# A nanobody on the loops of an acyl carrier protein

The starting design was a 125-residue nanobody set against an acyl carrier protein from Actinomycetes, possibly one domain of a larger protein.

Target sequence: MGGTLARLLADVAHVDEVPLDSHFFHDLGADSLVMAHFCARVRKRPDLPSVSMRDIYRHPTIRDLTAA

Starting nanobody: QVQLVETGGGLVQTGGSLRLSCKASGRTFSIKAMGWFRQAPGKERDFVAKITRRKGYTTYADSVKGRFTISRDNASNMVYLLMNNLKPEDTAVYYCAAAIRYVIPLRYERLYDYWGQGTQVTVSS

A model of the two together, with the target as the first chain:
């Protein structure tokens, strides 16, 4: 679960890797547009639960998202 | 513990070309991405381009897209900026920068951990 989400985000954001504990905004430097694109890509995966922008703001690392 | 040295700056006429080089030394295994910034007199330091170490993802400022090309040679720890069709507004000190964290997008100077001393590029009318 977490590894798949991290790889999806890395592809969307054009970064080599997204560590599970990296804060999307403070550590990775993403903006809301990049994260909205990520959420859209997750919705296209039937093997993944959907992720909203509210989830992103409340759980701002891959580890936090997967623990919810 | 990473040192960056830029070379290749100089004076060039409008429409001309230059190639900047940046050599990284020290604990280069920790570098995740390298990039270029520039600072014109009286202005803030602005993002120019970046390239990631492993996959080679590139990002360019809108003002240089189609004219500048960032490239790398990981074996030599070199990053290059090929600057074509230069304009007077490209006149600035160009700085090489390196990030040791995975960061997206790599366009804000606060996300880069190490910096070179800069090389002057002057584009005459």
């Amino acid at each position: 679960m977490g590894g798949t989400l991290a790889r999806l985000l890395a592809d969307v954001a054009h970064v080599d890797e997204v560590p599970l504990d990296s804060h999307f905004f403070h550590d990775l430097g993403a903006d809301s547009l990049v994260m909205a694109h990520f959420c859209a890509r997750v919705r296209k995966r039937p093997d993944l639960p959907s992720v909203s922008m509210r989830d992103i703001y409340r759980h701002p690392t891959i580890r936090d998202l997967t623990a919810a | 513990q990473v040192q960056l040295v830029e070379t290749g700056g100089g004076l060039v006429q409008t429409g001309g070309s230059l190639r900047l080089s940046c050599k990284a030394s020290g604990r280069t295994f920790s570098i995740k991405a390298m990039g270029w910034f520039r600072q014109a007199p009286g202005k803030e330091r602005d993002f120019v381009a970046k390239i990631t170490r492993r996959k080679g993802y590139t990002t360019y400022a809108d003002s240089v897209k189609g004219r500048f090309t960032i490239s790398r040679d990981n074996a030599s720890n070199m990053v290059y900026l090929l600057m074509n069709n230069l304009k007077p507004e490209d006149t600035a000190v160009y700085y090489c920068a390196a990030a040791i964290r995975y960061v997206i997008p790599l366009r804000y100077e606060r996300l880069y951990d190490y910096w070179g001393q800069g090389t002057q590029v002057t584009v005459s009318s």

Residues are numbered sequentially along each chain, without an antibody numbering scheme. All structures and binding effects here came from computation, and none was measured.

Two binder loops formed the interface. In CDR2, T52, R53, R54 and K55 hydrogen-bonded to target D16, K50 bonded to the backbone of target H14, and Y57 lay against H14 and V15. In CDR3, Y102 covered the target loop from V15 to P19 and hydrogen-bonded to E17. Binder I104 nestled among target A13, V15, L28 and A30, with P105 resting on G29.

## CDR3 beside target L28

I104→V in the binder, compared with the starting design, produced equivalent predicted binding. Valine, one carbon shorter, still touched target A13, V15 and L28, though it gave up the packing against A30 and the backbone bond to G29. The smaller side chain seemed tolerable, but I104 stayed.

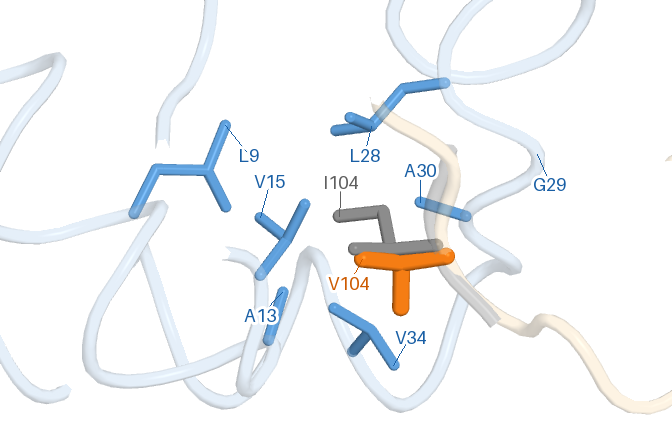
I104→V near target A13, V15, L28 and A30, with the old side chain gray, the new one orange and target residues blue. Dashes in these pictures mark polar contacts in a single prediction; the text follows the consensus of the predictions, so the two can differ.

In silico, P105→G with R110→G raised affinity sharply, and this candidate became the current lead. Proline had rested on target G29, whereas neither glycine made a lasting contact, nor had R110. Binder K50 also lost its bond to H14, and I104 its contact with V15. These losses do not explain the gain. Glycine may have let CDR3 settle more comfortably, but neither replacement was tested alone.

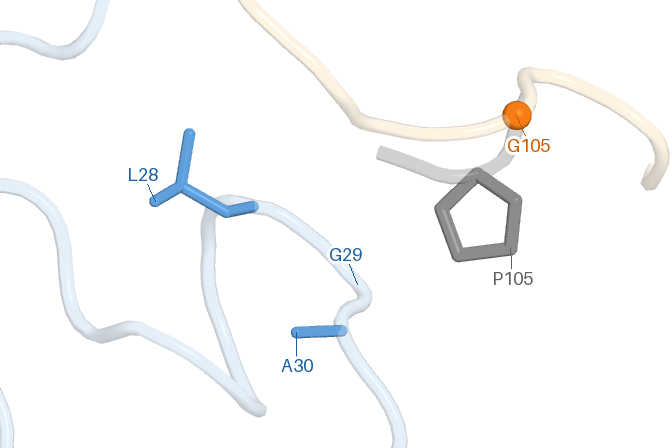
P105→G beside target L28, G29 and A30.

## Around the target's H14–P19 loop

For Y57→S with Y102→W, the predicted result was a large loss relative to the current lead. The tyrosines had covered target H14 through E17, plus P19, and the candidate could not be placed reliably. Serine offers little packing surface and tryptophan needs more room, so either could have been responsible.

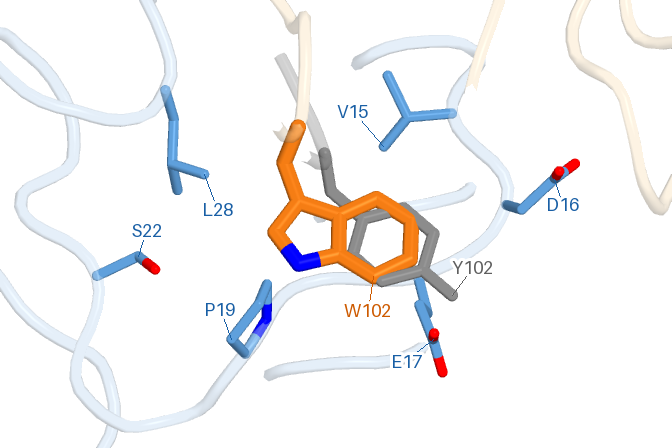
Y102→W near target V15, D16, E17 and P19.

The computed effect of T52→Y, R54→N and I104→W on binding was strongly negative. No dependable binding mode emerged. T52 and R54 had both hydrogen-bonded to target D16, while I104 had sat among A13, L28 and A30. Large rings at 52 and 104 may have crowded both patches.

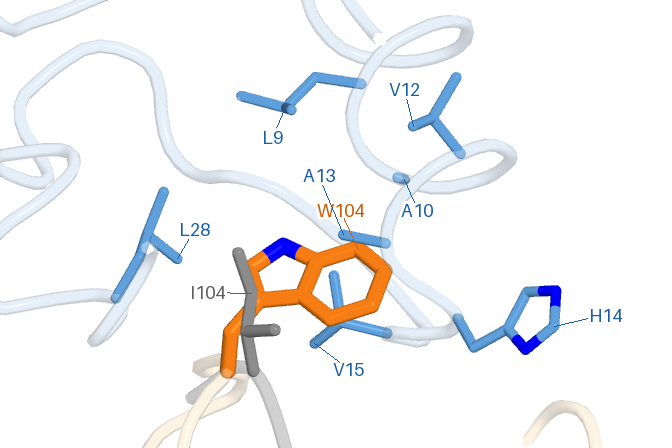
I104→W laid onto the earlier design's pose, near target A13, V15 and L28.

With G56→A, the binder was predicted to grip the target worse. Both residues only grazed target D16. The candidate even gained a K50 bond to H14, an R54 salt bridge to E17 and a Y57 bond to D11, so contacts do not account for the loss. Glycine may permit a CDR2 backbone shape that alanine strains.

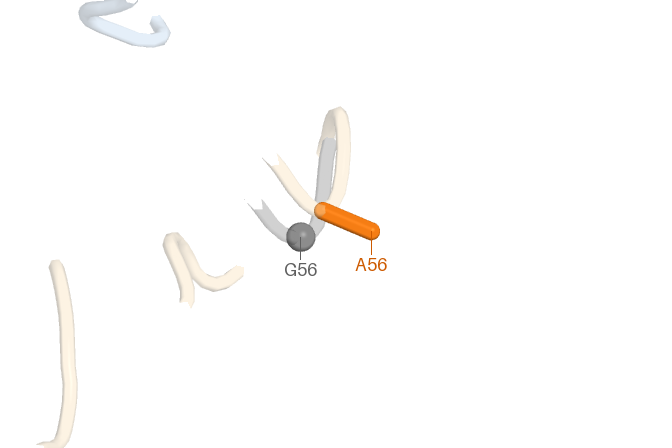
G56→A, with no target residue close enough to be drawn.

V103→G greatly hindered modelled binding. Valine had only brushed target V15, D27 and L28, yet without it the complex became uncertain. Its branched side chain may have steadied CDR3 between Y102 and I104, which flexible glycine would do poorly.

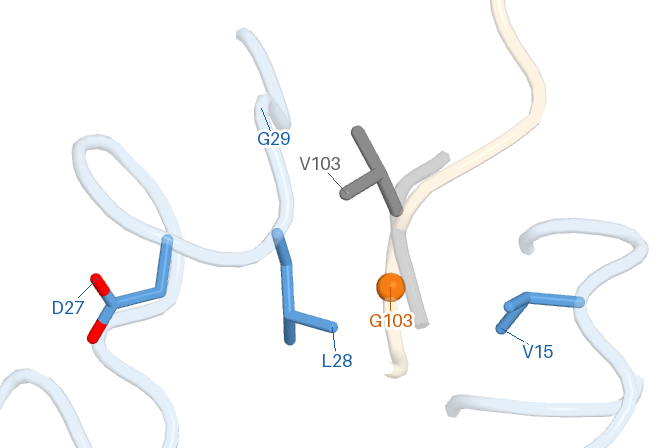
V103→G laid onto the earlier design's pose, near target V15, D27, L28 and G29.

Y57→P with Y102→R produced much looser predicted binding than the current lead, and no trustworthy placement. Both rings that had covered the target loop were gone. Proline restricts the backbone, and arginine, though complementary in charge to target D16 and E17, may be a poor substitute against V15 and P19.

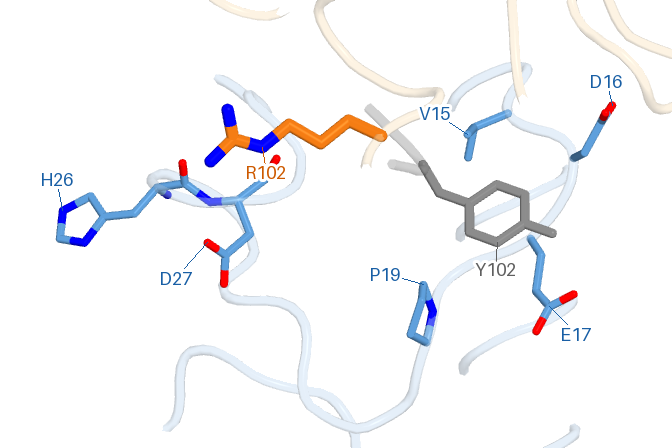
Y102→R laid onto the earlier design's pose, near target V15, D16, E17 and P19.

In silico, G56→Y with Y57→G lowered affinity steeply, leaving the binder's position unresolved. The swap moved the ring away from the position that contacted target H14 and V15. It also removed the glycine at 56, where even alanine had been unfavorable.

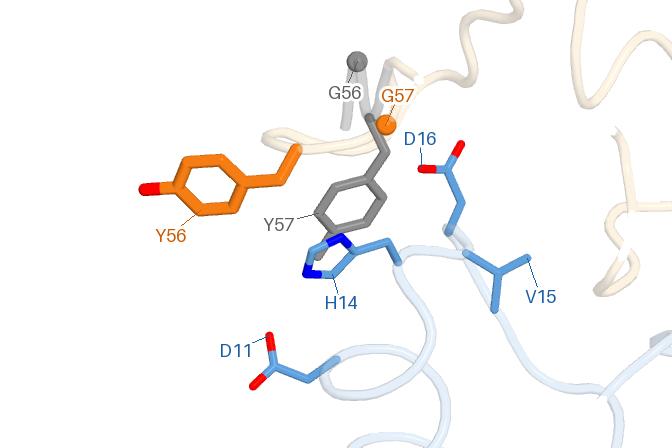
G56→Y and Y57→G laid onto the earlier design's pose, near target H14, V15 and D16.

## The hydrophobic patch and its neighbors

For I104→L, the predicted result was a large loss against the current lead. Leucine kept isoleucine's contacts with target A13, L28 and A30 and added L9 and V15. Binder K50 regained its bond to H14, while R53 lost its backbone bond to D16. Since valine had been tolerated in the starting design, this position may prefer a side chain that branches next to the backbone, as valine and isoleucine do.

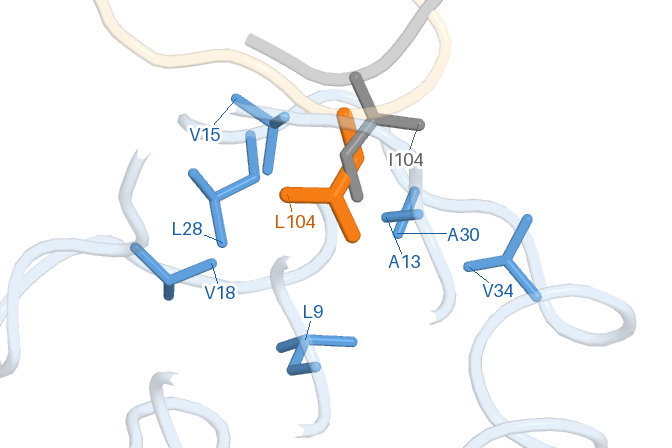
I104→L among target L9, A13, V15, L28 and A30.

The computed effect of R54→S, K55→S and V103→G was strongly negative, with no convincing arrangement of the partners. The long, positive side chains of R54 and K55 had lain against acidic target D16, and serine has neither their reach nor their charge. However, V103→G had been very damaging alone, so the cost of the serines was unclear.

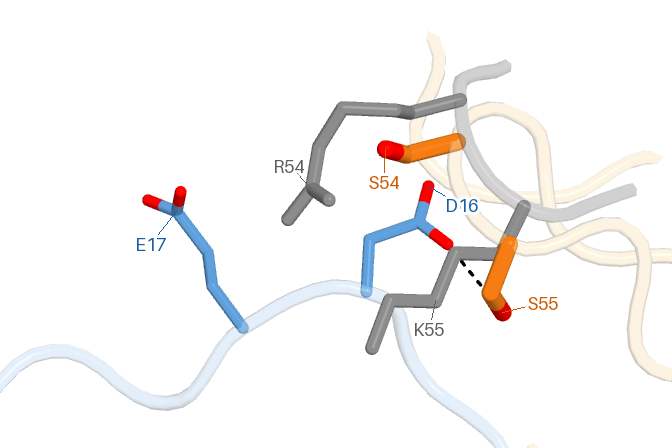
R54→S and K55→S near target D16 and E17.

With K55→H, Y102→V and V103→M, the binder was predicted to grip far worse. Its placement was too uncertain to read new contacts. The replacements weakened the positive charge beside target D16, removed the ring over V15 to P19, and lengthened the side chain near L28. Any of these could have mattered.

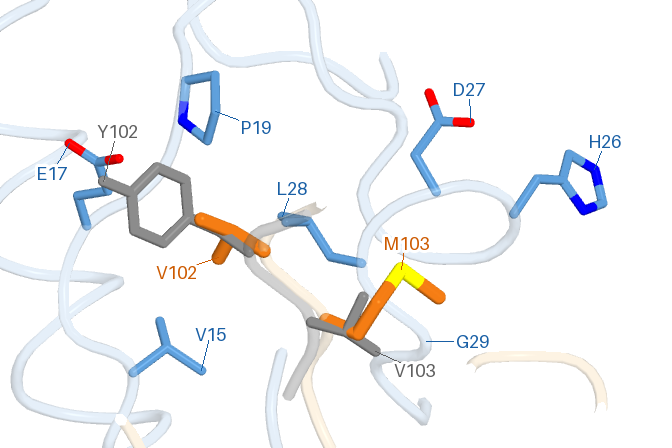
Y102→V and V103→M near target V15, E17, P19 and L28.

R53→Y with Y102→V severely hindered modelled binding. Y53 only skimmed target D16, where R53 had made a backbone hydrogen bond. V102 kept contact with V15, E17 and P19 and reached L28, but let go of D16. A weaker hold on that aspartate from both loops is a plausible explanation.

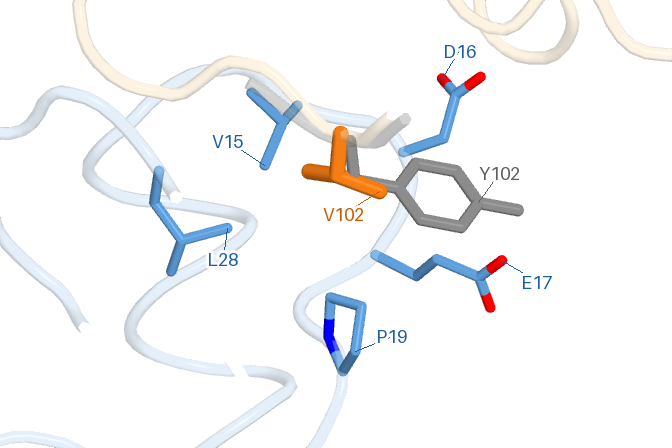
Y102→V near target V15, D16, E17, P19 and L28.

K55→S with Y102→G produced far looser predicted binding than the current lead, and no credible complex. Both original side chains had leaned on target D16, with Y102 also covering V15, E17 and P19. Such small substitutes probably left too little surface to meet the loop.

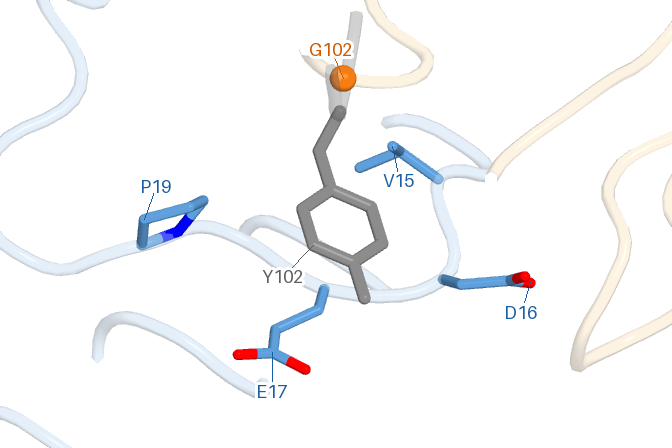
Y102→G laid onto the earlier design's pose, near target V15, D16, E17 and P19.

## The flanks of CDR3 and CDR2

In silico, I100→T raised affinity, and the candidate became the current lead, keeping G105 and G110. Neither residue at 100 touched the target consistently. Nearby, I104 picked up packing with target V15 and G29, while Y102 released V15. The smaller, polar threonine may have acted indirectly by adjusting how CDR3 sat.

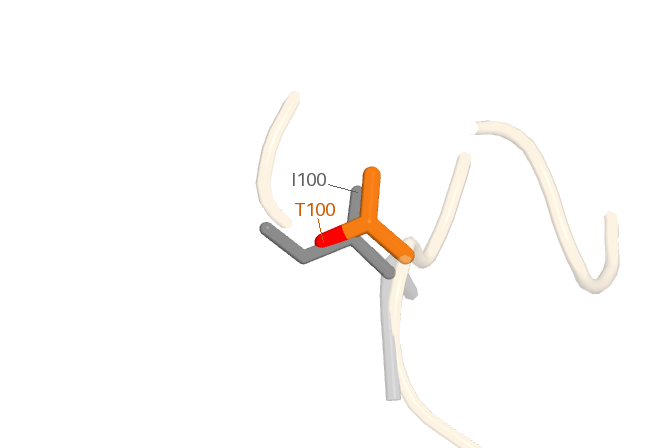
I100→T, with no target residue close enough to be drawn.

For K32→N, G56→A and Y57→F, the predicted result was a large loss, with no well-defined binding mode. K32, in CDR1, and G56 had been at the fringe of target D16, while Y57 had covered H14 and V15. Phenylalanine preserved that ring, but the candidate also shed a positive charge and carried the already unfavorable A56, so the missing hydroxyl could not be singled out.

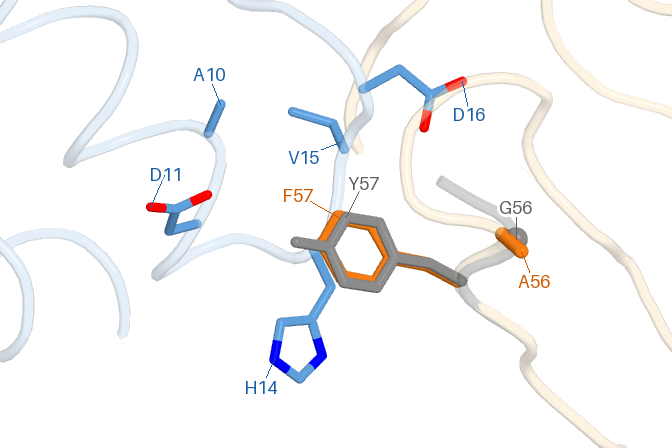
G56→A and Y57→F laid onto the earlier design's pose, near target H14, V15 and D16.

The computed effect of Y102→F with I104→L was strongly negative. Phenylalanine kept the packing on target D16, E17 and P19 and added V15, but could not make tyrosine's hydrogen bond to E17. Leucine reached V34 while losing V15 and G29. Its poor earlier showing meant that it could have caused the drop by itself.

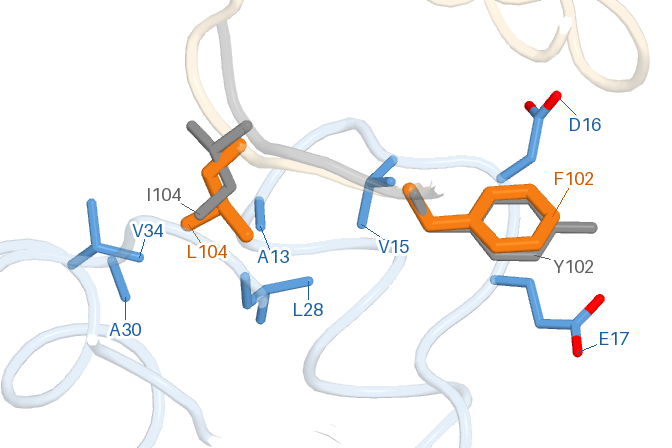
Y102→F and I104→L near target A13, V15, E17, L28 and V34.

With Y102→R and I104→L, the binder was predicted to grip much worse, and its position could not be pinned down. The replacements removed both the tyrosine bonded to target E17 and the isoleucine against A13 and L28. Any attraction between arginine and the acidic loop was apparently insufficient to compensate.

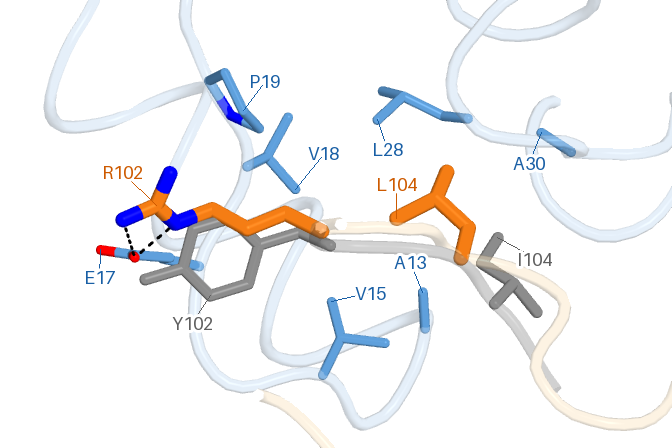
Y102→R and I104→L laid against target A13, V15, E17, P19 and L28.

Together, K50→R, R53→F and R101→K helped modelled binding, and the candidate became the current lead. K50 had hardly reached target H14, whereas arginine, with its broad hydrogen-bonding tip, engaged the backbone of A13 and H14. F53 kept the backbone bond to D16, and position 101 still had no lasting target contact.

Elsewhere, T52 packed against target D16, R54 formed a salt bridge with E17, and V103 settled onto L28. K55 lost a salt bridge to D11, and I104 lost its packing with V15 and G29. R50 offers an appealing explanation, but the three replacements were never separated.

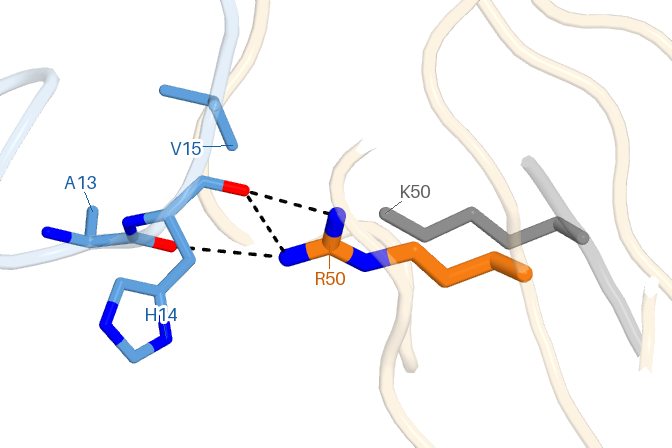
K50→R beside target A13, H14 and V15.

## What this target wants

The best design overall carried K50→R, R53→F, I100→T, R101→K, P105→G and R110→G. It had a confidently modelled interface and was predicted to bind far better than the start.

Final nanobody: QVQLVETGGGLVQTGGSLRLSCKASGRTFSIKAMGWFRQAPGKERDFVARITFRKGYTTYADSVKGRFTISRDNASNMVYLLMNNLKPEDTAVYYCAAATKYVIGLRYEGLYDYWGQGTQVTVSS

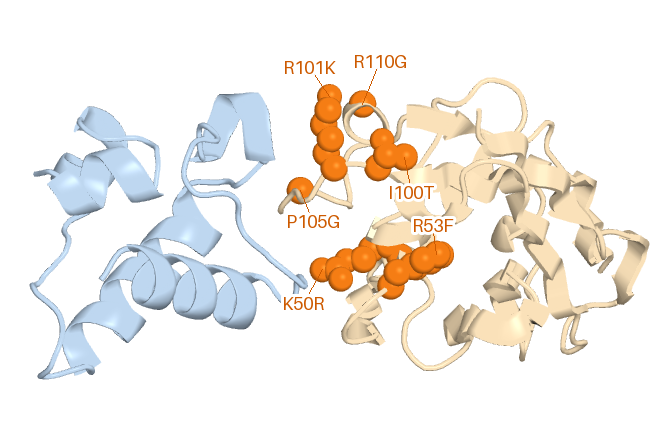
The final complex, with the target pale blue, the binder pale orange and side chains that differ from the start as orange spheres.

The predictions favor a CDR2 wrapped around target D16, using the small polar T52 and the backbone of positions 53 to 55. Long, positive R54 and K55 suit the acidic D16–E17 stretch, and R50 reaches the backbone of A13 and H14. Tyrosines at binder positions 57 and 102 cover the target loop. Every candidate that changed either fared far worse, though always with other replacements present.

In CDR3, the predictions favor branched hydrophobic residues: V103 against target L28, and I104 among L9, A13, V18, L28 and A30. Threonine suits position 100, and the glycines at 105 and 110 were favored as a pair, with G105 ultimately bonding backbone to backbone with L28. The clearest things to avoid are alanine at 56, glycine at 103 and leucine at 104, each of which lowered predicted binding on its own, even where it brought extra contacts.